The target is a DUF1499 domain-containing protein.

Target sequence: MAYLREEKENLEVSYPIKILWDKIPKALEKLKWTTEEKEEAKFHLTVKTKGAFLSYSSTMMIDLIVVDKNTTKMSIAAETPVTTITSIADYGRTRERIDMFVTTLAKLMETPKKNASQNQST

Starting minibinder: NEELVLRVRKNGLTLALRGPGYITLKEVFRNMKYVFDPKSPEYKKVKKLAKKYEKIANKKLGLDELKDVVKFLNEEFKDVPGFSVSVEMVKN

Predicted starting complex, target first:
């Protein structure tokens, strides 16, 4: 009988909900993860991560809620089925997948810092 | 009633986490890692700090303790452009 490893993350992100929502598919594309369900009106996604050798895919639910004009709450819940055989190989994998998503998204949201020498040389 | 808000900033992005009167070092370091490329020296520095303080990673830190942590982290990462950390208590 399989059981589930679960991990959660809650963050407030300094962007309007529509901007954050529109970047999430780009983050998923970079990770090569699949959207299983998308509820546009509720800002809800169900995502399937890539599996690996001896490692089941995780199911990740992502929910966005408006906090204010320029701030969005992002709630992430991920779960991975594991068996006795796969449990050691999957150790920490569910949290790692959340971290990969958040880091990938954060990089897409970050404004590229212009080179300081570029400003000084002109 | 009251929440702690820890903010990690990098180049126009702010990530904030909320704690119910406390936040752990584990949560602080996790949120710092989010804003650095995993291959960067900054990310590796966060990992090194997380390992160094591993024994107290789950200790519940209140506002005064977190202010000390924030001061330490801003000094440690002072040479990283566009990076800062802050903490405040917010009343609902």
């Amino acid at each position: 009988m399989a059981y589930l490893r679960e991990e959660k993350e809650n963050l407030e992100v300094s962007y309007p909900i529509k901007i954050l929502w529109d970047k999430i598919p780009k983050a998923l594309e970079k990770l090569k993860w699949t959207t299983e369900e998308k509820e546009e009106a509720k800002f809800h996604l169900t995502v399937k991560t890539k599996g690996a050798f001896l490692s089941y895919s995780s199911t990740m639910m992502i929910d966005l809620i408006v906090v204010d004009k320029n701030t969005t709450k992002m709630s992430i819940a991920a779960e991975t089925p594991v068996t006795t055989i796969t449990s050691i190989a999957d150790y920490g994998r569910t949290r790692e997948r959340i971290d990969m998503f958040v880091t990938t998204l954060a990089k897409l949201m970050e404004t590229p810092k212009k080179n300081a020498s570029q400003n000084q040389s002109t | 009633n009251e929440e702690l808000v820890l903010r990690v900033r990098k180049n126009g992005l702010t990530l904030a986490l909320r704690g119910p009167g406390y936040i752990t070092l584990k949560e602080v370091f996790r949120n710092m890692k989010y804003v650095f490329d995993p291959k960067s020296p900054e990310y590796k520095k966060v990992k090194k700090l997380a390992k160094k303080y591993e024994k107290i990673a789950n200790k519940k830190l209140g506002l005064d303790e977190l202010k000390d942590v924030v001061k330490f982290l801003n000094e440690e990462f002072k040479d990283v452009p566009g990076f800062s950390v802050s903490v405040e208590m917010v009343k609902n």

Every structure and binding outcome here comes from computational prediction, not from measurement.

## Round 1: L15E

Which way does L15E shift affinity for the target? Sharply downward, by prediction. Leu15, on the binder's second strand, packs against target Val13, and with glutamate there the model cannot place the binder confidently. Burying a charge against a hydrophobic surface is the likely cost. The starting design remains the incumbent.

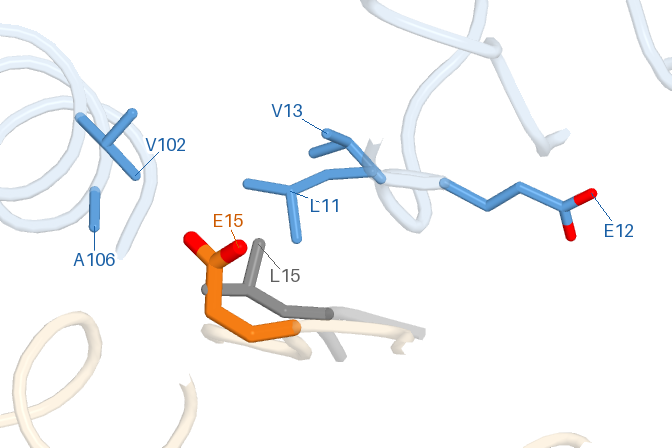
L15E laid onto the incumbent's pose near target Leu11, Val13, Val102 and Ala106, with the old side chain gray, the new one orange and target residues blue. Throughout, dashed lines are the polar contacts of just the one model drawn; the text follows the consensus of the predictions, so the two can differ.

## Round 2: K33S

What does K33S do to complex formation? It is predicted to favor it, and this design becomes the incumbent. Lysine and serine alike only graze target Thr103 from the binder's first helix, so the contacts do not explain the gain.

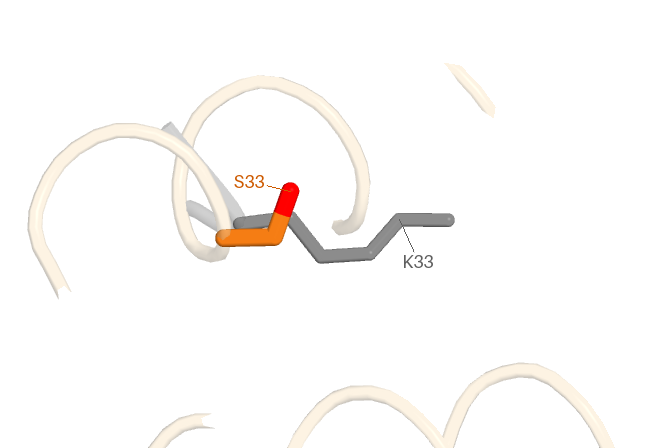
K33S, with no target residue near enough to draw.

## Round 3: T14I and D37M

Consider T14I with D37M: does the pair raise, lower or preserve binding? It lowers predicted binding greatly and is dropped. On the second strand, Ile14 keeps threonine's backbone hydrogen bonds to target Ser14 and adds packing. In a binder loop, Met37 trades aspartate's salt bridge to target Lys107 for simple packing, while binder Arg30 loses contact with target Asp99. The missing charge pair is a plausible cause, but neither mutation is tested alone.

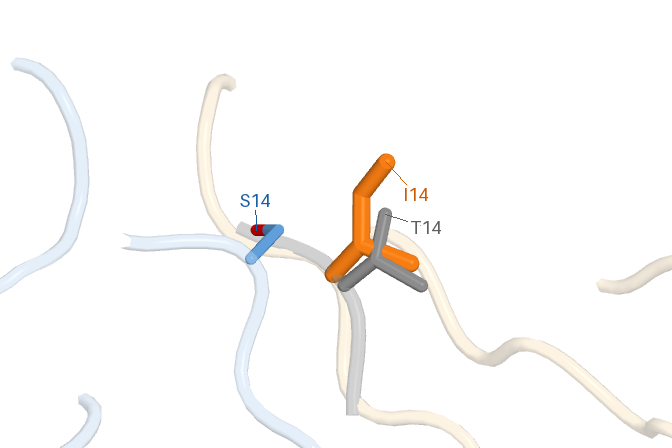
T14I beside target Ser14.

## Round 4: N31L and Y43R

Do N31L and Y43R damage the interface? No, binding likely benefits, and both join K33S in the incumbent. On the first helix, Asn31 brushes target Glu9 and Leu11, whereas leucine brushes only Leu11, a fitting hydrophobic neighbor. On the second helix, Tyr43 has no lasting contact, and arginine just reaches target Thr103. Binder Lys10 and Leu13 gain packing against target Glu110, though Arg30 loses its packing on target Asp99. The gain may be indirect, and neither mutation can claim it alone.

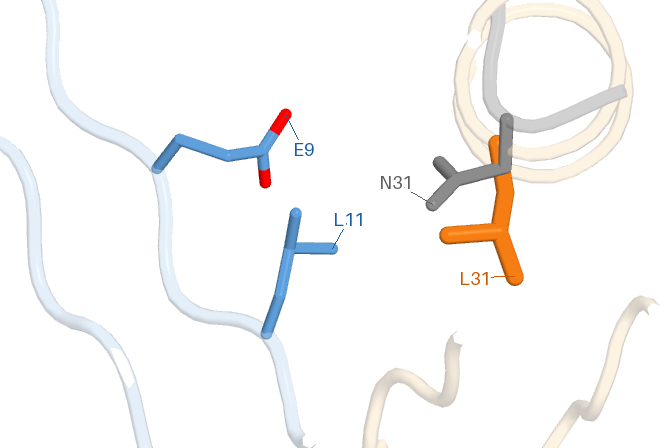
N31L beside target Glu9 and Leu11.

## Round 5: M89E

Is there any binding benefit from M89E? No benefit and no harm are predicted, so the incumbent stays. Neither side chain makes lasting target contact from the binder's third strand, which probably explains why the charge is tolerated. Binder Lys10 stops packing on target Glu110, at no evident cost.

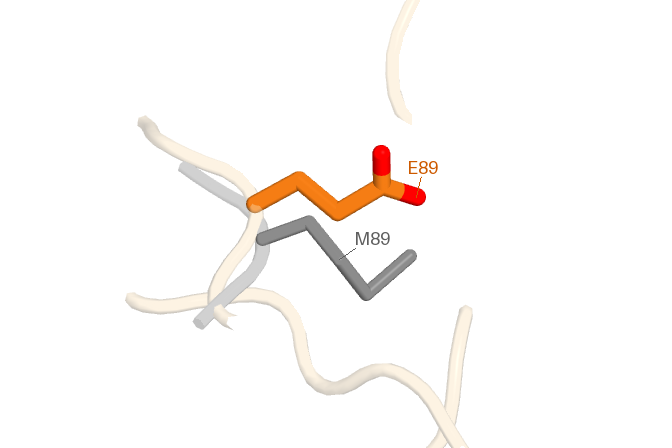
M89E, with no target residue within drawing range.

## Round 6: L17M and R30K

In which direction do L17M and R30K move affinity? Neither; it is likely about unchanged, and the pair is not kept. Met17, like leucine, only skims target Asn10 from the second strand. On the first helix, Lys30 gives up arginine's packing on target Arg95 and forms a salt bridge with target Glu9, yet stays near Arg95's like charge. Binder Arg43 gains a hydrogen bond to target Thr103. These gains and losses may simply offset each other.

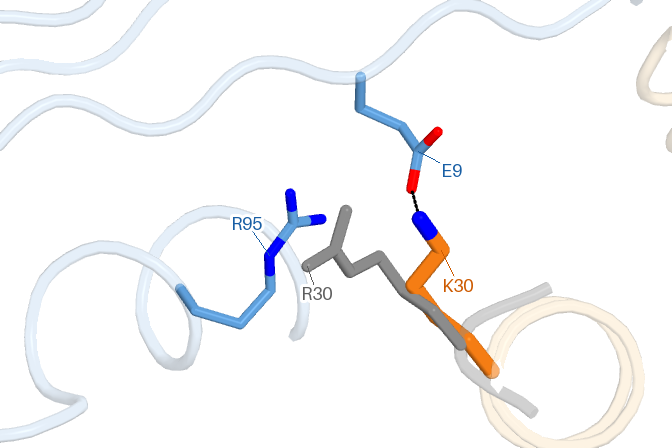
R30K with target Glu9 and Arg95.

## Round 7: L15F and F36P

How does complex formation fare with L15F and F36P? It is predicted to be strongly disfavored, and the incumbent stands. Phe15 keeps leucine's contact with target Val13 and also reaches Val102, Ala106 and Met109. In the loop, Pro36 loses phenylalanine's faint touch on target Thr103.

Binder Gly12 gains a backbone hydrogen bond to target Ser14, but binder Lys10 and Leu13 stop packing on target Glu110, and the bridge from binder Asp37 to target Lys107 breaks. The larger ring may shift the binder, or proline may distort the loop beside Asp37.

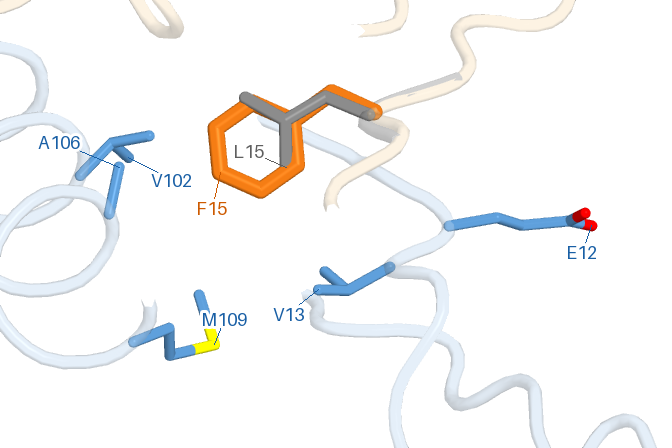
L15F among target Val13, Val102, Ala106 and Met109.

## Round 8: R30H and L31R

Take R30H with L31R on the first helix: is binding raised, lowered or preserved? Greatly lowered, the model predicts, so both are discarded. His30 exchanges arginine's contact with target Arg95 for a hydrogen bond to target Glu9. Where leucine grazes target Leu11, Arg31 packs on it, forms a salt bridge with target Glu9 and hydrogen-bonds to the backbone of target Asn10.

Binder Arg43 also bonds to target Thr103, but binder Lys10 and Leu13 lose their packing on target Glu110. Perhaps the new polar contacts pull the binder out of its best fit, though the cause is unclear.

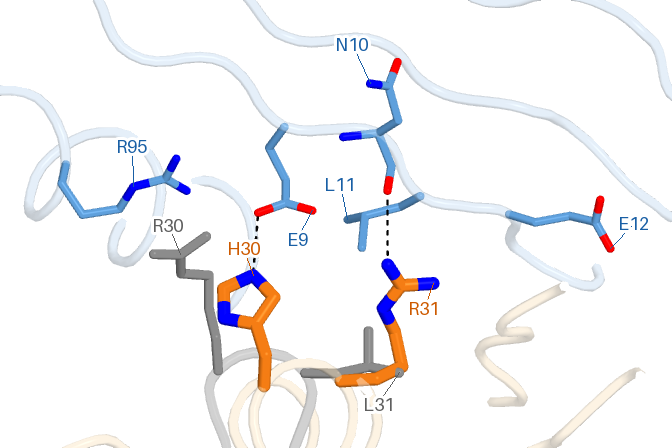
R30H and L31R near target Glu9, Asn10, Leu11 and Arg95.

## Round 9: Y34R and V35A

Would you expect Y34R and V35A to harm the interface? Yes, predicted binding suffers badly, and neither is kept. From the first helix, Tyr34 hydrogen-bonds to target Glu9 and packs on Glu9, Leu11, Asp99 and Val102. Arginine forms salt bridges with Glu9 and Asp99, but packs only on Val102 and approaches the positive target Arg95. Binder residue 35 hardly touches target Glu110 in either form. Losing the ring's broad packing is the likelier cause, though V35A could contribute.

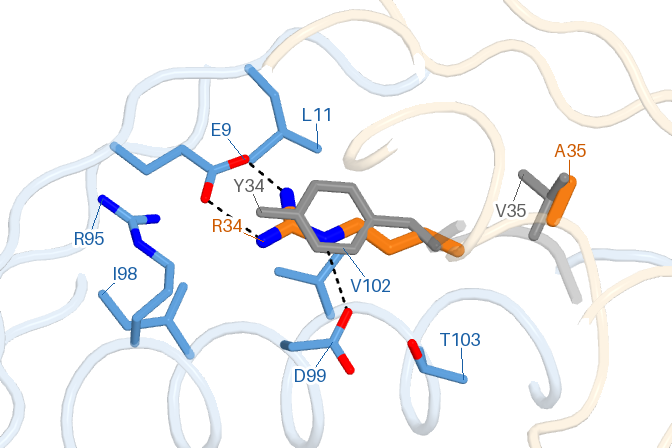
Y34R and V35A, with target Glu9, Leu11, Arg95, Asp99 and Val102.

## Round 10: I56L

Does I56L bring any binding benefit? None is predicted, nor any harm, and the incumbent is unchanged. This conservative swap lies in a binder loop where neither side chain has a steady target partner.

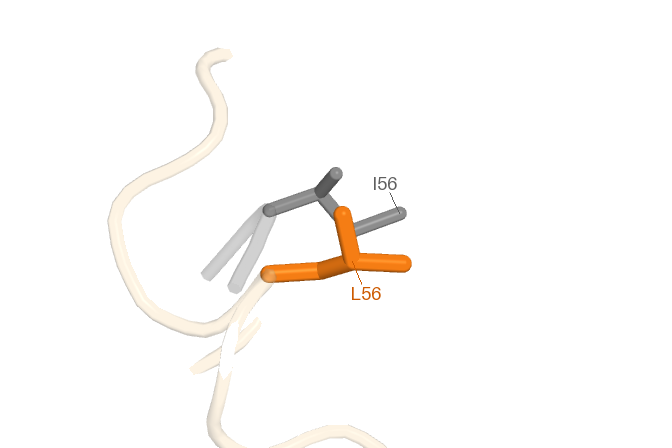
I56L, with no target residue close enough to show.

## Round 11: L15E and Y34R

Where does affinity go when L15E and Y34R are combined? Far downward, by prediction, and the pair is rejected. Charges replace both Leu15, which rests on target Val13, and Tyr34, which spans target Glu9, Leu11, Asp99 and Val102. No reliable pose emerges. L15E does this by itself, so we learn little more about Tyr34.

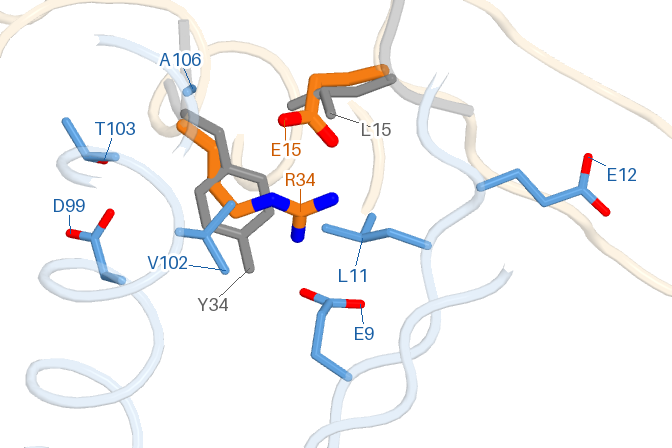
Y34R and L15E laid onto the incumbent's pose near target Glu9, Leu11, Asp99, Val102 and Ala106.

## Round 12: N11S

What is the effect of N11S on complex formation? It is predicted to leave it essentially unaffected, and is not carried forward. Both small polar side chains merely brush target Glu110 from a binder loop, so little seems to be at stake.

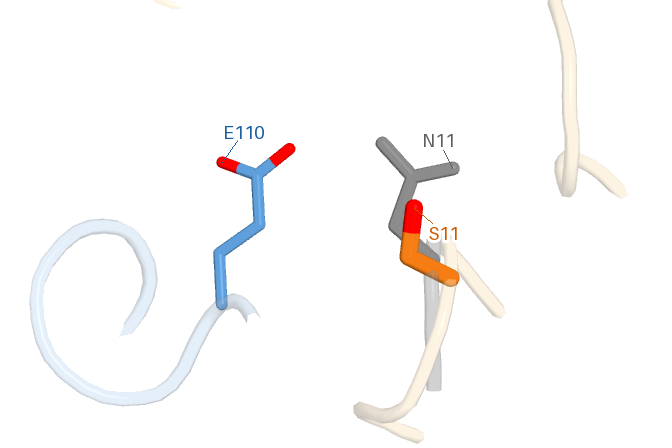
N11S beside target Glu110.

## Round 13: L17K

Does L17K strengthen, weaken or preserve binding? It preserves predicted binding, and the incumbent stays. Leucine only grazes target Asn10 from the second strand, while lysine forms a salt bridge with target Glu9. If that bridge is exposed to water, it may be worth little. Methionine is tolerated here too, suggesting a permissive position.

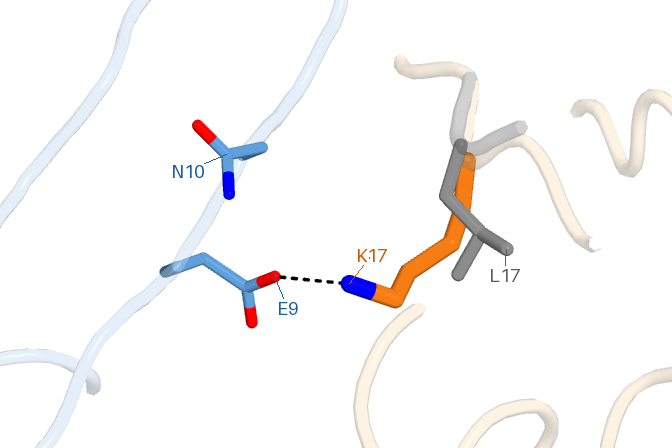
L17K near target Glu9 and Asn10.

## Round 14: A16V and R18H

Do A16V and R18H hurt the interface? Yes, binding likely suffers, so both second-strand mutations are dropped. Val16 keeps alanine's backbone hydrogen bond to target Glu12 and adds packing there. His18 still packs on Glu12, but replaces arginine's salt bridge with a hydrogen bond. Binder Leu13 also loses its packing on target Glu110. Either the added bulk or the lost charge could be responsible.

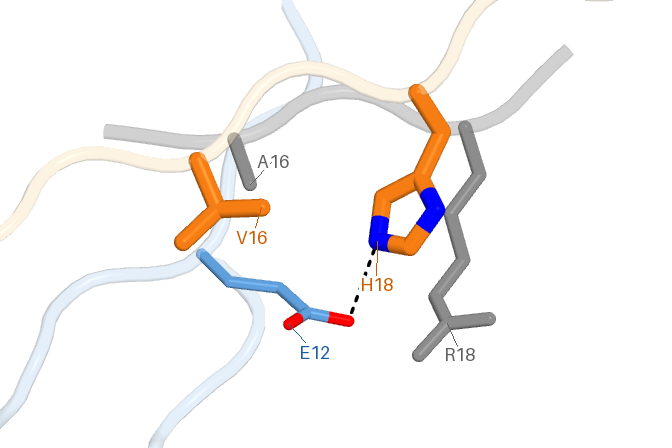
A16V and R18H beside target Glu12.

## Round 15: A16H

Is anything gained from A16H? No, it is a large predicted liability, and alanine stays. Histidine keeps the backbone hydrogen bond to target Glu12 and packs against that residue, while binder Arg43 gains a hydrogen bond to target Thr103. These contacts do not explain the drop. Still, both designs with a larger residue 16 lose ground, suggesting that bulk strains the strand pairing.

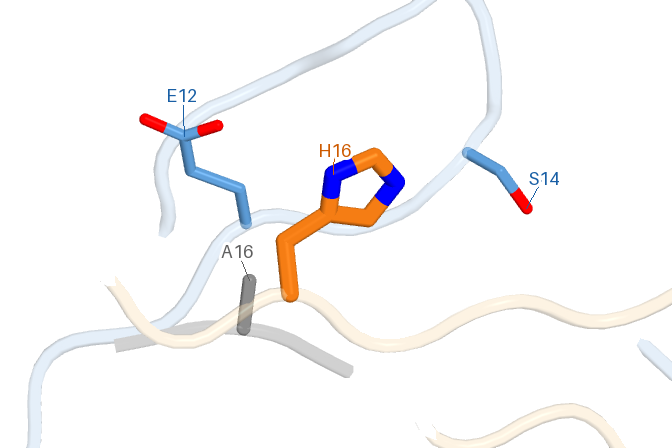
A16H near target Glu12 and Ser14.

## Round 16: T14Y and Y34L

Which way do T14Y and Y34L push affinity? Steeply downward, the model predicts, and the incumbent holds. Tyr14 keeps threonine's backbone bonds to target Ser14 and adds packing. Leu34 still packs on target Asp99 and Val102 and gains a backbone hydrogen bond to Thr103, but loses tyrosine's contacts with Glu9 and Leu11. Binder Arg30 gains a salt bridge to target Asp99, while binder Leu13 leaves target Glu110. Leucine's shorter reach may be the cause, but T14Y cannot be excluded.

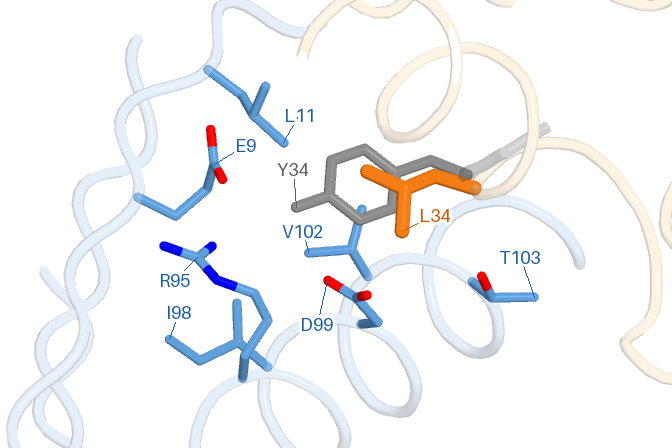
Y34L among target Glu9, Leu11, Asp99, Val102 and Thr103.

## What the predictions favor

The best design comes from round 4 and carries N31L, K33S and Y43R. It is predicted to bind far better than the start, with a confidently modelled interface.

Final sequence: NEELVLRVRKNGLTLALRGPGYITLKEVFRLMSYVFDPKSPERKKVKKLAKKYEKIANKKLGLDELKDVVKFLNEEFKDVPGFSVSVEMVKN

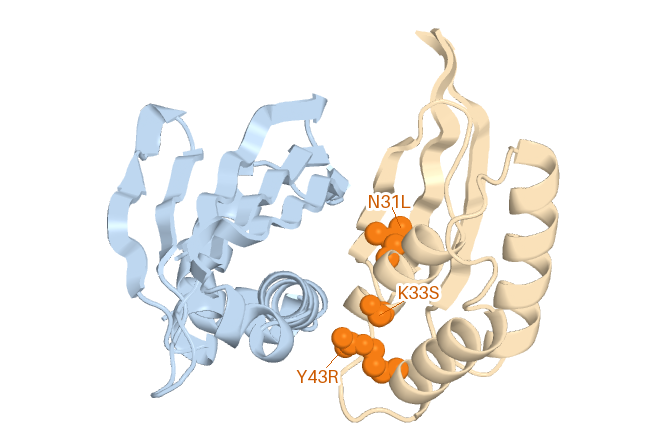
The final complex, with the target pale blue, the binder pale orange and the side chains that differ from the start as orange spheres.

The predictions favor a binder strand whose residues 14 and 16 pair through the backbone with target Ser14 and Glu12. Position 15 suits a moderate hydrophobic side chain against target Val13, and position 16 a small one. Binder Leu13 packs on target Tyr15, Ala106, Met109 and Glu110. On the helix, binder Tyr34 offers a ring for target Leu11, Asp99 and Val102 and a hydroxyl for Glu9, although it is never changed alone.

Around these, the favored design keeps salt bridges from binder Lys10, Arg18 and Asp37 to target Glu110, Glu12 and Lys107, respectively. Its predicted gains come from the margins, with serine at binder position 33 and the pairing of Leu31 with Arg43, while positions 11, 17, 56 and 89 tolerate the changes tried.

The clearest things to avoid are a negative charge at binder position 15 and bulk at 16. Replacing binder Thr14 or Tyr34 also looks risky, and extra salt bridges to target Glu9 bring no predicted gain in any design that makes them.